# Mutating a minibinder against the VCH-CASS1 integron cassette protein

The target was the integron cassette protein VCH-CASS1 chain domain-containing protein, from Enterobacterales.

Target sequence: MTIKATDIEILHRYAEGVMERSNHHAKNVGAAALTLLGGVIWKALPGSIEIRTYNGSLANMVWWQSERTLKNYAISYNHNSCEIEMRDESVKGAVLFSISNETTPEKILSQLSEL

Starting binder: SRRERIRIRNKLLREFAKYILKELRKMKRAIDDDDDDGDDARSARRFIARALRYWSAIRLPLRNQ

Every structure here, and every verdict on binding, came from a computed prediction rather than a measurement.

## E23Q and P61L

The first variant carried E23Q and P61L, and it was predicted to strengthen binding. On the binder's first helix, neutral Gln23 lay against the target's Met19 and Leu34, as the glutamate had, and perhaps suited those nonpolar neighbours better. Leu61, on the second helix, made no lasting contact. The binder's Ala30, Ile31 and Asp34 also reached the target's His25. Neither mutation could be credited alone, and this variant became the parent.

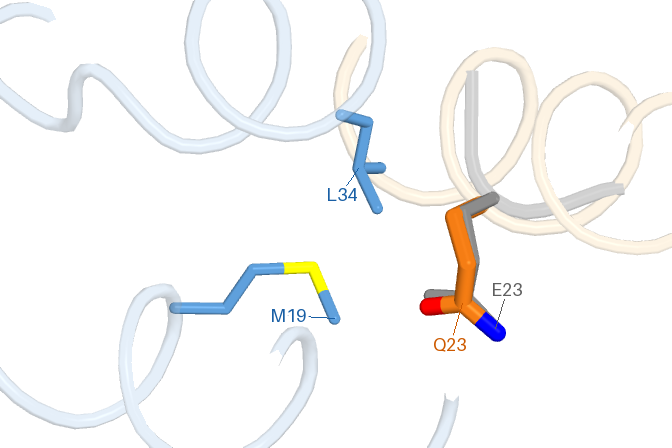
E23Q beside target Met19 and Leu34, with the old side chain gray, the new one orange and target residues blue. These views use one predicted model apiece and draw its polar contacts as dashes; only those that persist from model to model count as bonds in the text.

## L13Y, A30S and F47V

Next came L13Y, A30S and F47V, together predicted to weaken binding greatly. No reliable bound structure emerged, so the old contacts were our only guide. The parent's Phe47, on the second helix, had nestled among target residues including Ala31, Thr35, Pro105 and Ile108. Valine may have underfilled that hollow, although either of the other mutations could have contributed.

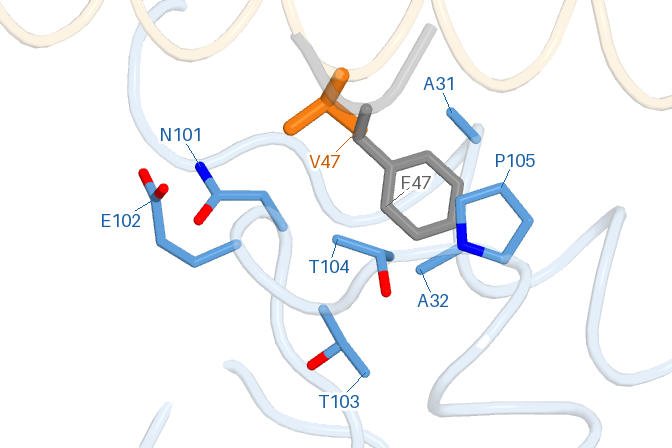
F47V among target Ala31, Ala32 and Asn101 through Pro105.

## I8E, R14K and Y54F

I8E, R14K and Y54F were predicted to strengthen binding. Binder positions 8 and 14 had no persistent contact before or after. On the second helix, Tyr54 had touched the target's Leu109, whereas Phe54 also met Pro105 and Glu106. Losing the hydroxyl plausibly let the ring settle against this partly nonpolar patch.

The binder's Arg50 regained a salt bridge to target Glu106, while some packing with target Met19 and His25 disappeared. All three mutations were carried into the new parent.

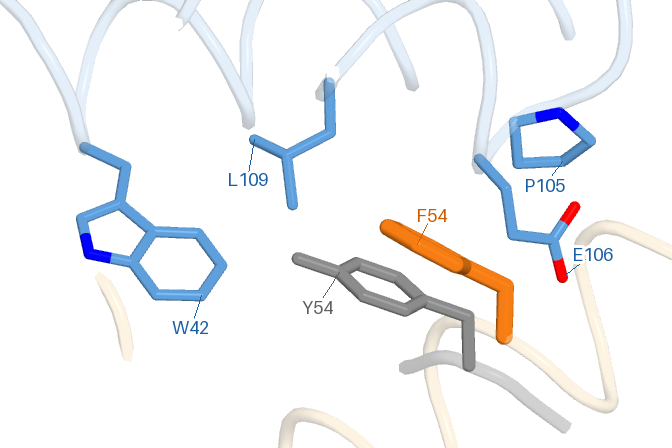
Y54F near target Trp42, Pro105, Glu106 and Leu109.

## F16V, I20V and F47W

With F16V, I20V and F47W, predicted binding weakened sharply, and the binder could not be placed with confidence. On the first helix, Phe16 had covered the target's Ile8, His12, Leu37, Gly38 and Ile41, and Ile20 had touched its Leu34. Valines probably left gaps there, while tryptophan may have crowded the hollow that had held Phe47.

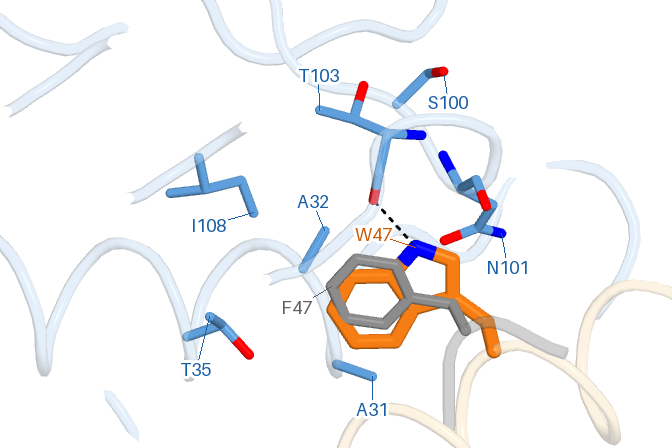
F47W among target Ala31, Thr35, Asn101 and Ile108.

## R5W, S43A and A51W

Combining R5W, S43A and A51W was predicted to weaken binding severely, leaving the complex uncertain. The parent's Arg5 had rested on target Pro46, and its Ser43 had given target Glu102 a hydrogen bond that an alanine side chain could not supply. Ala51 had only grazed the target's Thr35 and Pro105, but light contact need not have meant room for tryptophan.

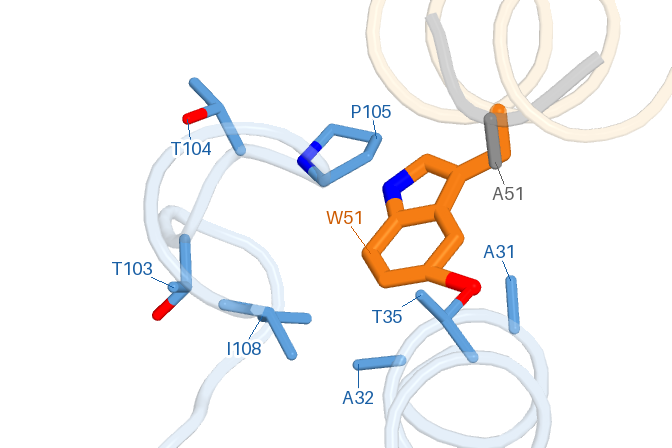
A51W facing target Thr35, Pro105 and Ile108.

## L12V, L13W and M27I

L12V, L13W and M27I, all on the first helix, were expected to weaken binding greatly. No dependable placement was found. Leu12 had fitted against the target's Ile8, Leu11 and Ile41, Leu13 against its Ile41 and Trp42, and Met27 against its Met19, Gly30 and Ala31. Every replacement was still hydrophobic, which suggested that shape mattered too.

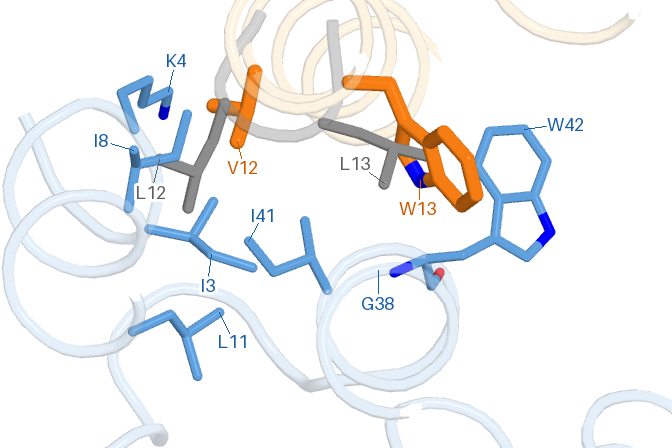
L12V and L13W near target Ile8, Leu11, Ile41 and Trp42.

## R5I, R9I and S43H

For R5I, R9I and S43H, the prediction was much weaker binding, without a trustworthy structure. Arg9, early in the first helix, had lain along the target's Trp42, hydrogen-bonded to its backbone and formed a salt bridge with target Glu67. Isoleucine could supply neither polar interaction. Disturbing the contacts of binder Arg5 and Ser43 may have added to the cost.

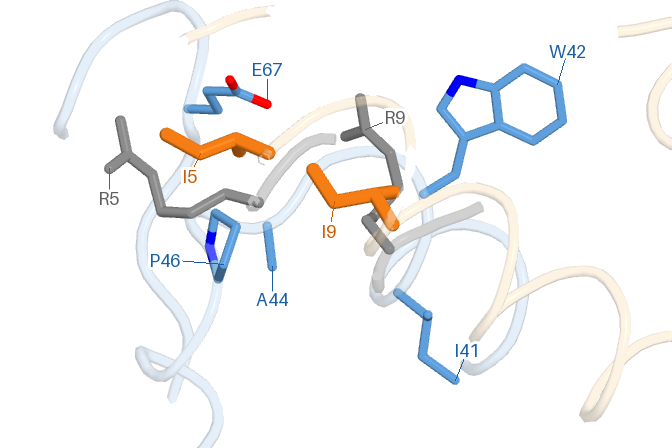
R9I and R5I near target Trp42, Pro46 and Glu67.

## L13A, F16Q and R46D

The variant with L13A, F16Q and R46D was predicted to bind far more weakly, and its position on the target was unresolved. Alanine and glutamine took hydrophobic surface from the first helix. On the second, Arg46 had paired with the target's Glu102, so aspartate presumably turned attraction into repulsion.

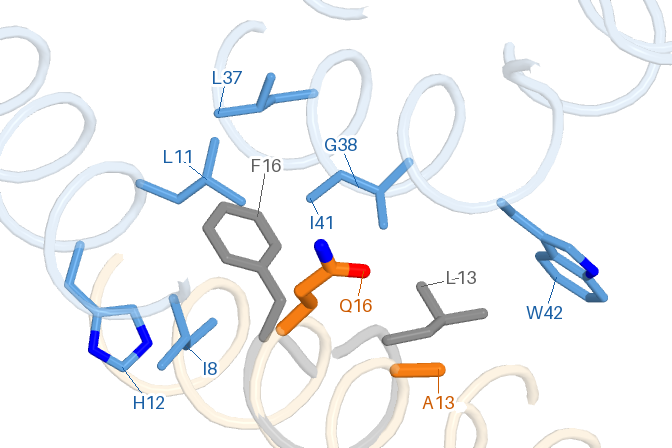
F16Q and L13A, overlaid on the parent's pose, near target Ile8, Leu37, Ile41 and Trp42.

## F16Y, I20N and F47N

Modelled binding weakened greatly with F16Y, I20N and F47N. Each new side chain found a hydrogen bond to the target's backbone: Tyr16 and Asn20 at Leu34, and Asn47 at Asn101. Yet Asn47 touched only that residue, giving up the rest of the phenylalanine's hollow, and binder Asp40 lost target Lys27. Polar groups must shed water to pair up, and the new bonds apparently did not repay the lost packing.

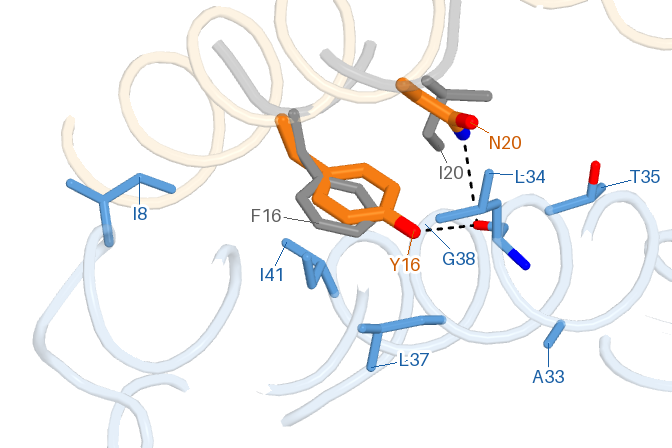
F16Y and I20N beside target Leu34, Leu37 and Gly38.

## Y19F, M27Y and I48Q

Y19F, M27Y and I48Q were predicted to weaken binding by a wide margin. On the first helix, Phe19 kept the target's His12 and Ala15 and added Glu16. Tyr27 kept target Met19 but traded Gly30 and Ala31 for Asn23, perhaps because a rigid ring could not follow methionine's path. Binder position 48 only brushed target Ala31 either way.

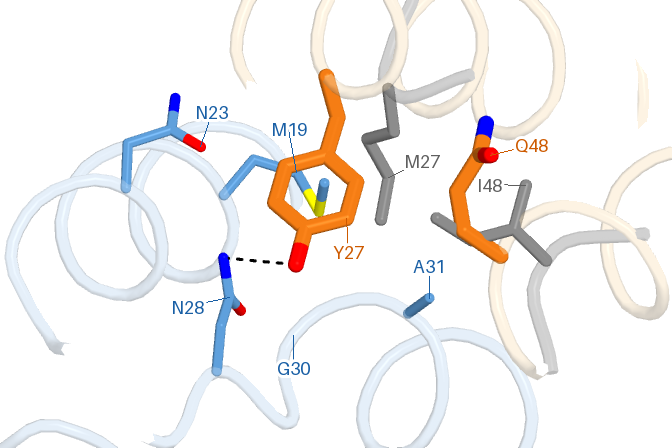
M27Y and I48Q near target Met19, Asn23, Gly30 and Ala31.

## L13I and A51L

Pairing L13I with A51L weakened predicted binding drastically and gave no credible complex. Isoleucine branches nearer the backbone than leucine and may have fitted the target's Ile41 and Trp42 poorly. Alternatively, Leu51 may have been too bulky beside target Thr35 and Pro105, as we suspected for tryptophan.

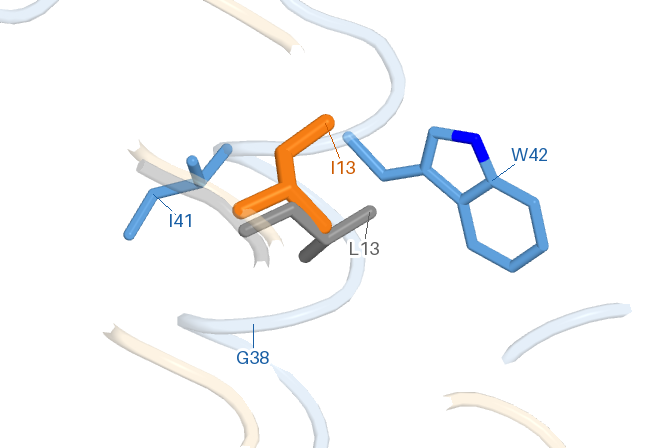
L13I beside target Gly38, Ile41 and Trp42.

## I20L and A44Y

I20L and A44Y left predicted binding essentially unchanged. Leu20 preserved the hydrophobic contact with the target's Leu34. On the second helix, Tyr44 leaned on the target's loop at Asn28, which alanine had scarcely reached. That extra contact brought no evident benefit, and the parent was kept.

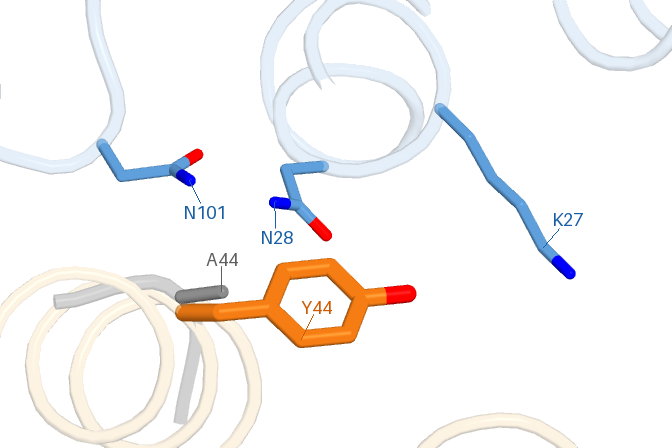
A44Y near target Lys27, Asn28 and Asn101.

## R9M and I31N

R9M with I31N was predicted to weaken binding greatly. Met9 touched the target's Ile41 and Pro46 but surrendered the arginine's hold on Trp42 and Glu67. Binder position 31 went from no regular contact to a faint one with target Asn28, so the lost arginine seemed the likelier cause.

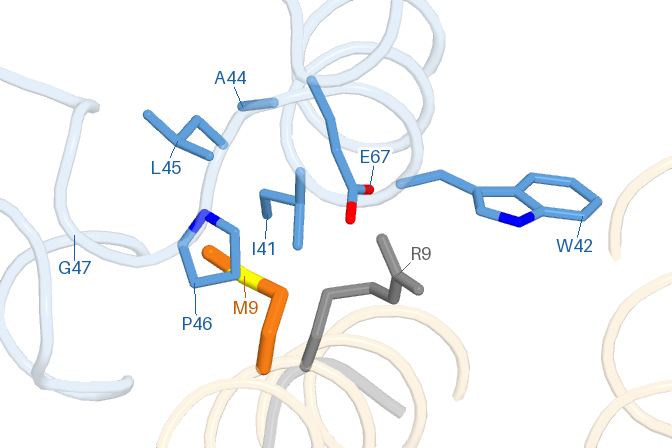
R9M near target Ile41, Trp42, Pro46 and Glu67.

## L13Y and D40Q

After L13Y and D40Q, computed binding was far weaker. Tyr13 retained the target's Ile41 and Trp42 and added Gly38. On the second helix, however, neutral Gln40 lost the aspartate's salt bridge to target Lys27. Binder Arg50 and Ile58 also parted from target Glu106 and Trp42, respectively. Lost charge pairing and crowding by the ring were both plausible causes.

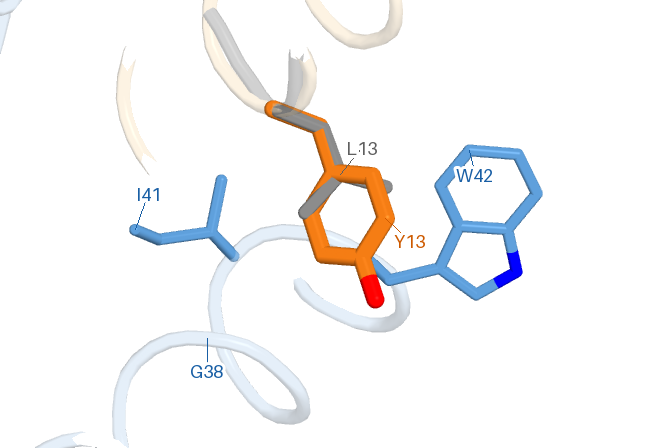
L13Y against target Gly38, Ile41 and Trp42.

## F16Y and W55H

F16Y and W55H were predicted to weaken binding, though less severely. Tyr16 again hydrogen-bonded to the backbone of target Leu34, and it exchanged target His12 for Leu11. On the second helix, His55 kept tryptophan's hydrogen bond to target Thr35 but no longer covered Gly38. Glycine leaves a shallow depression on a helix, which the larger ring may have filled better.

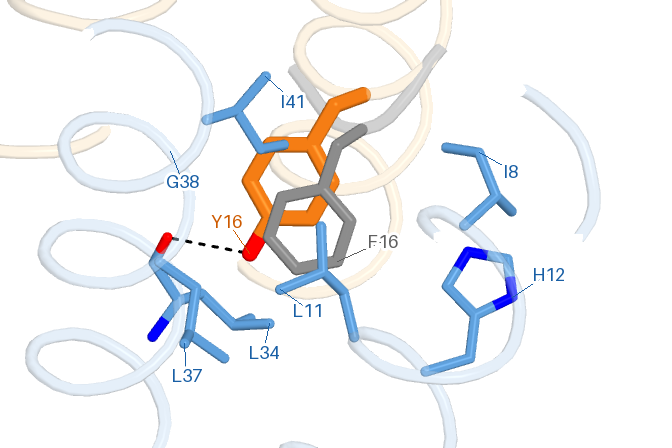
F16Y among target Leu11, His12, Leu34 and Leu37.

## E15D, D40T and F54Y

A large predicted weakening followed E15D, D40T and F54Y. Asp15 still touched the target's Ile8, but Thr40 left target Lys27 for Asn28, and the restored Tyr54 lost target Pro105. Binder Arg46 also lost its salt bridge, and Trp55 its hydrogen bond. This fitted a preference for Phe54 without isolating it.

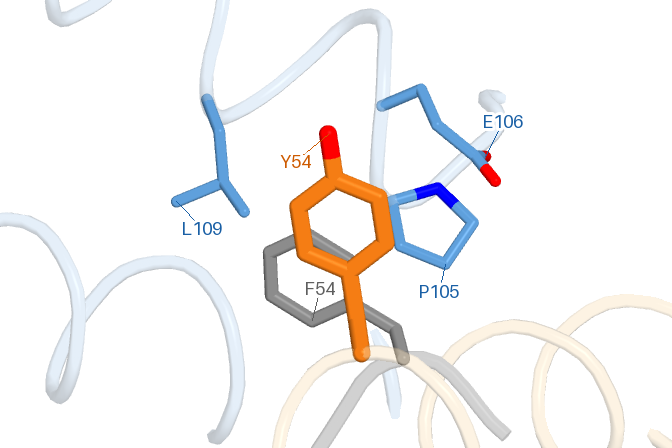
F54Y beside target Pro105, Glu106 and Leu109.

## R9Y, D40W and F54H

Introducing R9Y, D40W and F54H was expected to weaken binding steeply, and no convincing arrangement appeared. The mutations removed the charges that had paired with the target's Glu67 and Lys27, and put a more polar ring where Phe54 had met its Pro105 and Leu109. Any of these could have mattered.

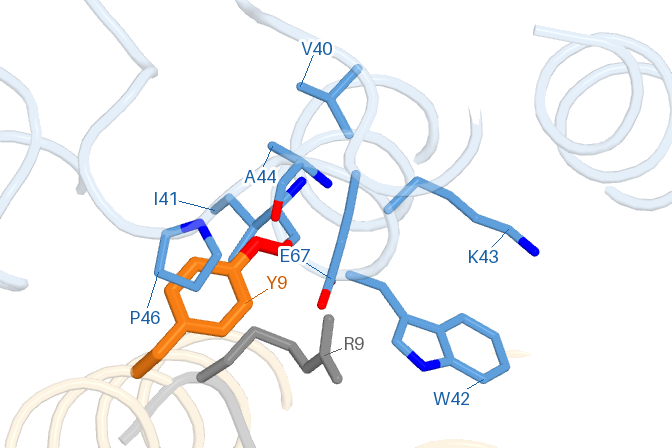
R9Y near target Trp42, Pro46 and Glu67.

## R9V, R50K and A51W

R9V, R50K and A51W were predicted to weaken binding greatly, with the binder's placement in doubt. Lysine kept the charge that Arg50 had offered the target's Glu106. Suspicion therefore fell more on losing Arg9 and enlarging Ala51, although there were no dependable new contacts to settle the question.

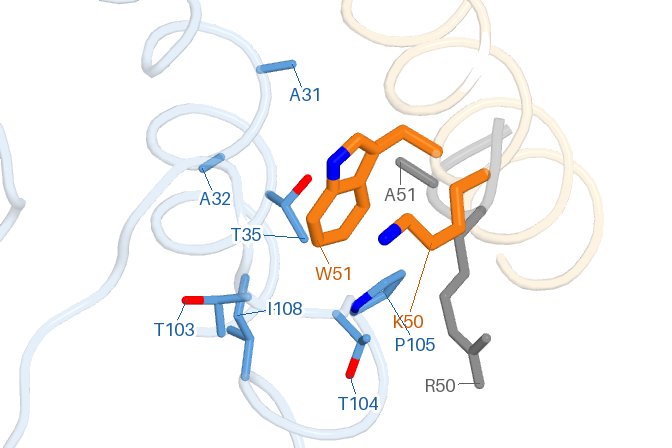
A51W and R50K near target Thr35, Thr104 and Pro105.

## The design with I8E, R14K, E23Q, Y54F and P61L

The best design was the third variant, carrying I8E, R14K, E23Q, Y54F and P61L. It was predicted to bind far more strongly than the starting binder, with a confidently modelled interface.

Final sequence: SRRERIRERNKLLKEFAKYILKQLRKMKRAIDDDDDDGDDARSARRFIARALRFWSAIRLLLRNQ

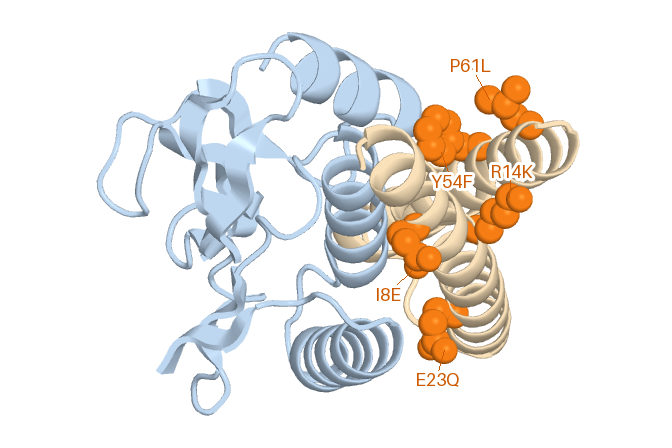
The final complex, with the target pale blue, the binder pale orange and the mutated side chains as orange spheres.

So what did this target want? Mutations always came in groups, so preferences at single positions remained inferences. The predictions favored a closely fitted hydrophobic centre: binder Phe16 against the target's Leu37, Gly38 and Ile41, Phe47 between its Ala31 and Pro105, Trp55 over its Thr35 and Gly38, and Phe54 beside its Leu109. The binder's Leu12, Leu13, Tyr19 and Met27 extended that surface, and position 20 appeared to accept isoleucine or leucine.

Around that centre, they favored complementary polar partners: binder Arg9 for target Glu67, Asp40 for Lys27, Ser43 and Arg46 for Glu102, and Arg50 for Glu106. They argued against removing those charges, enlarging the binder's Ala51, reshaping its Leu13, or trading the fit of Phe16 and Phe47 for a different size or an extra hydrogen bond.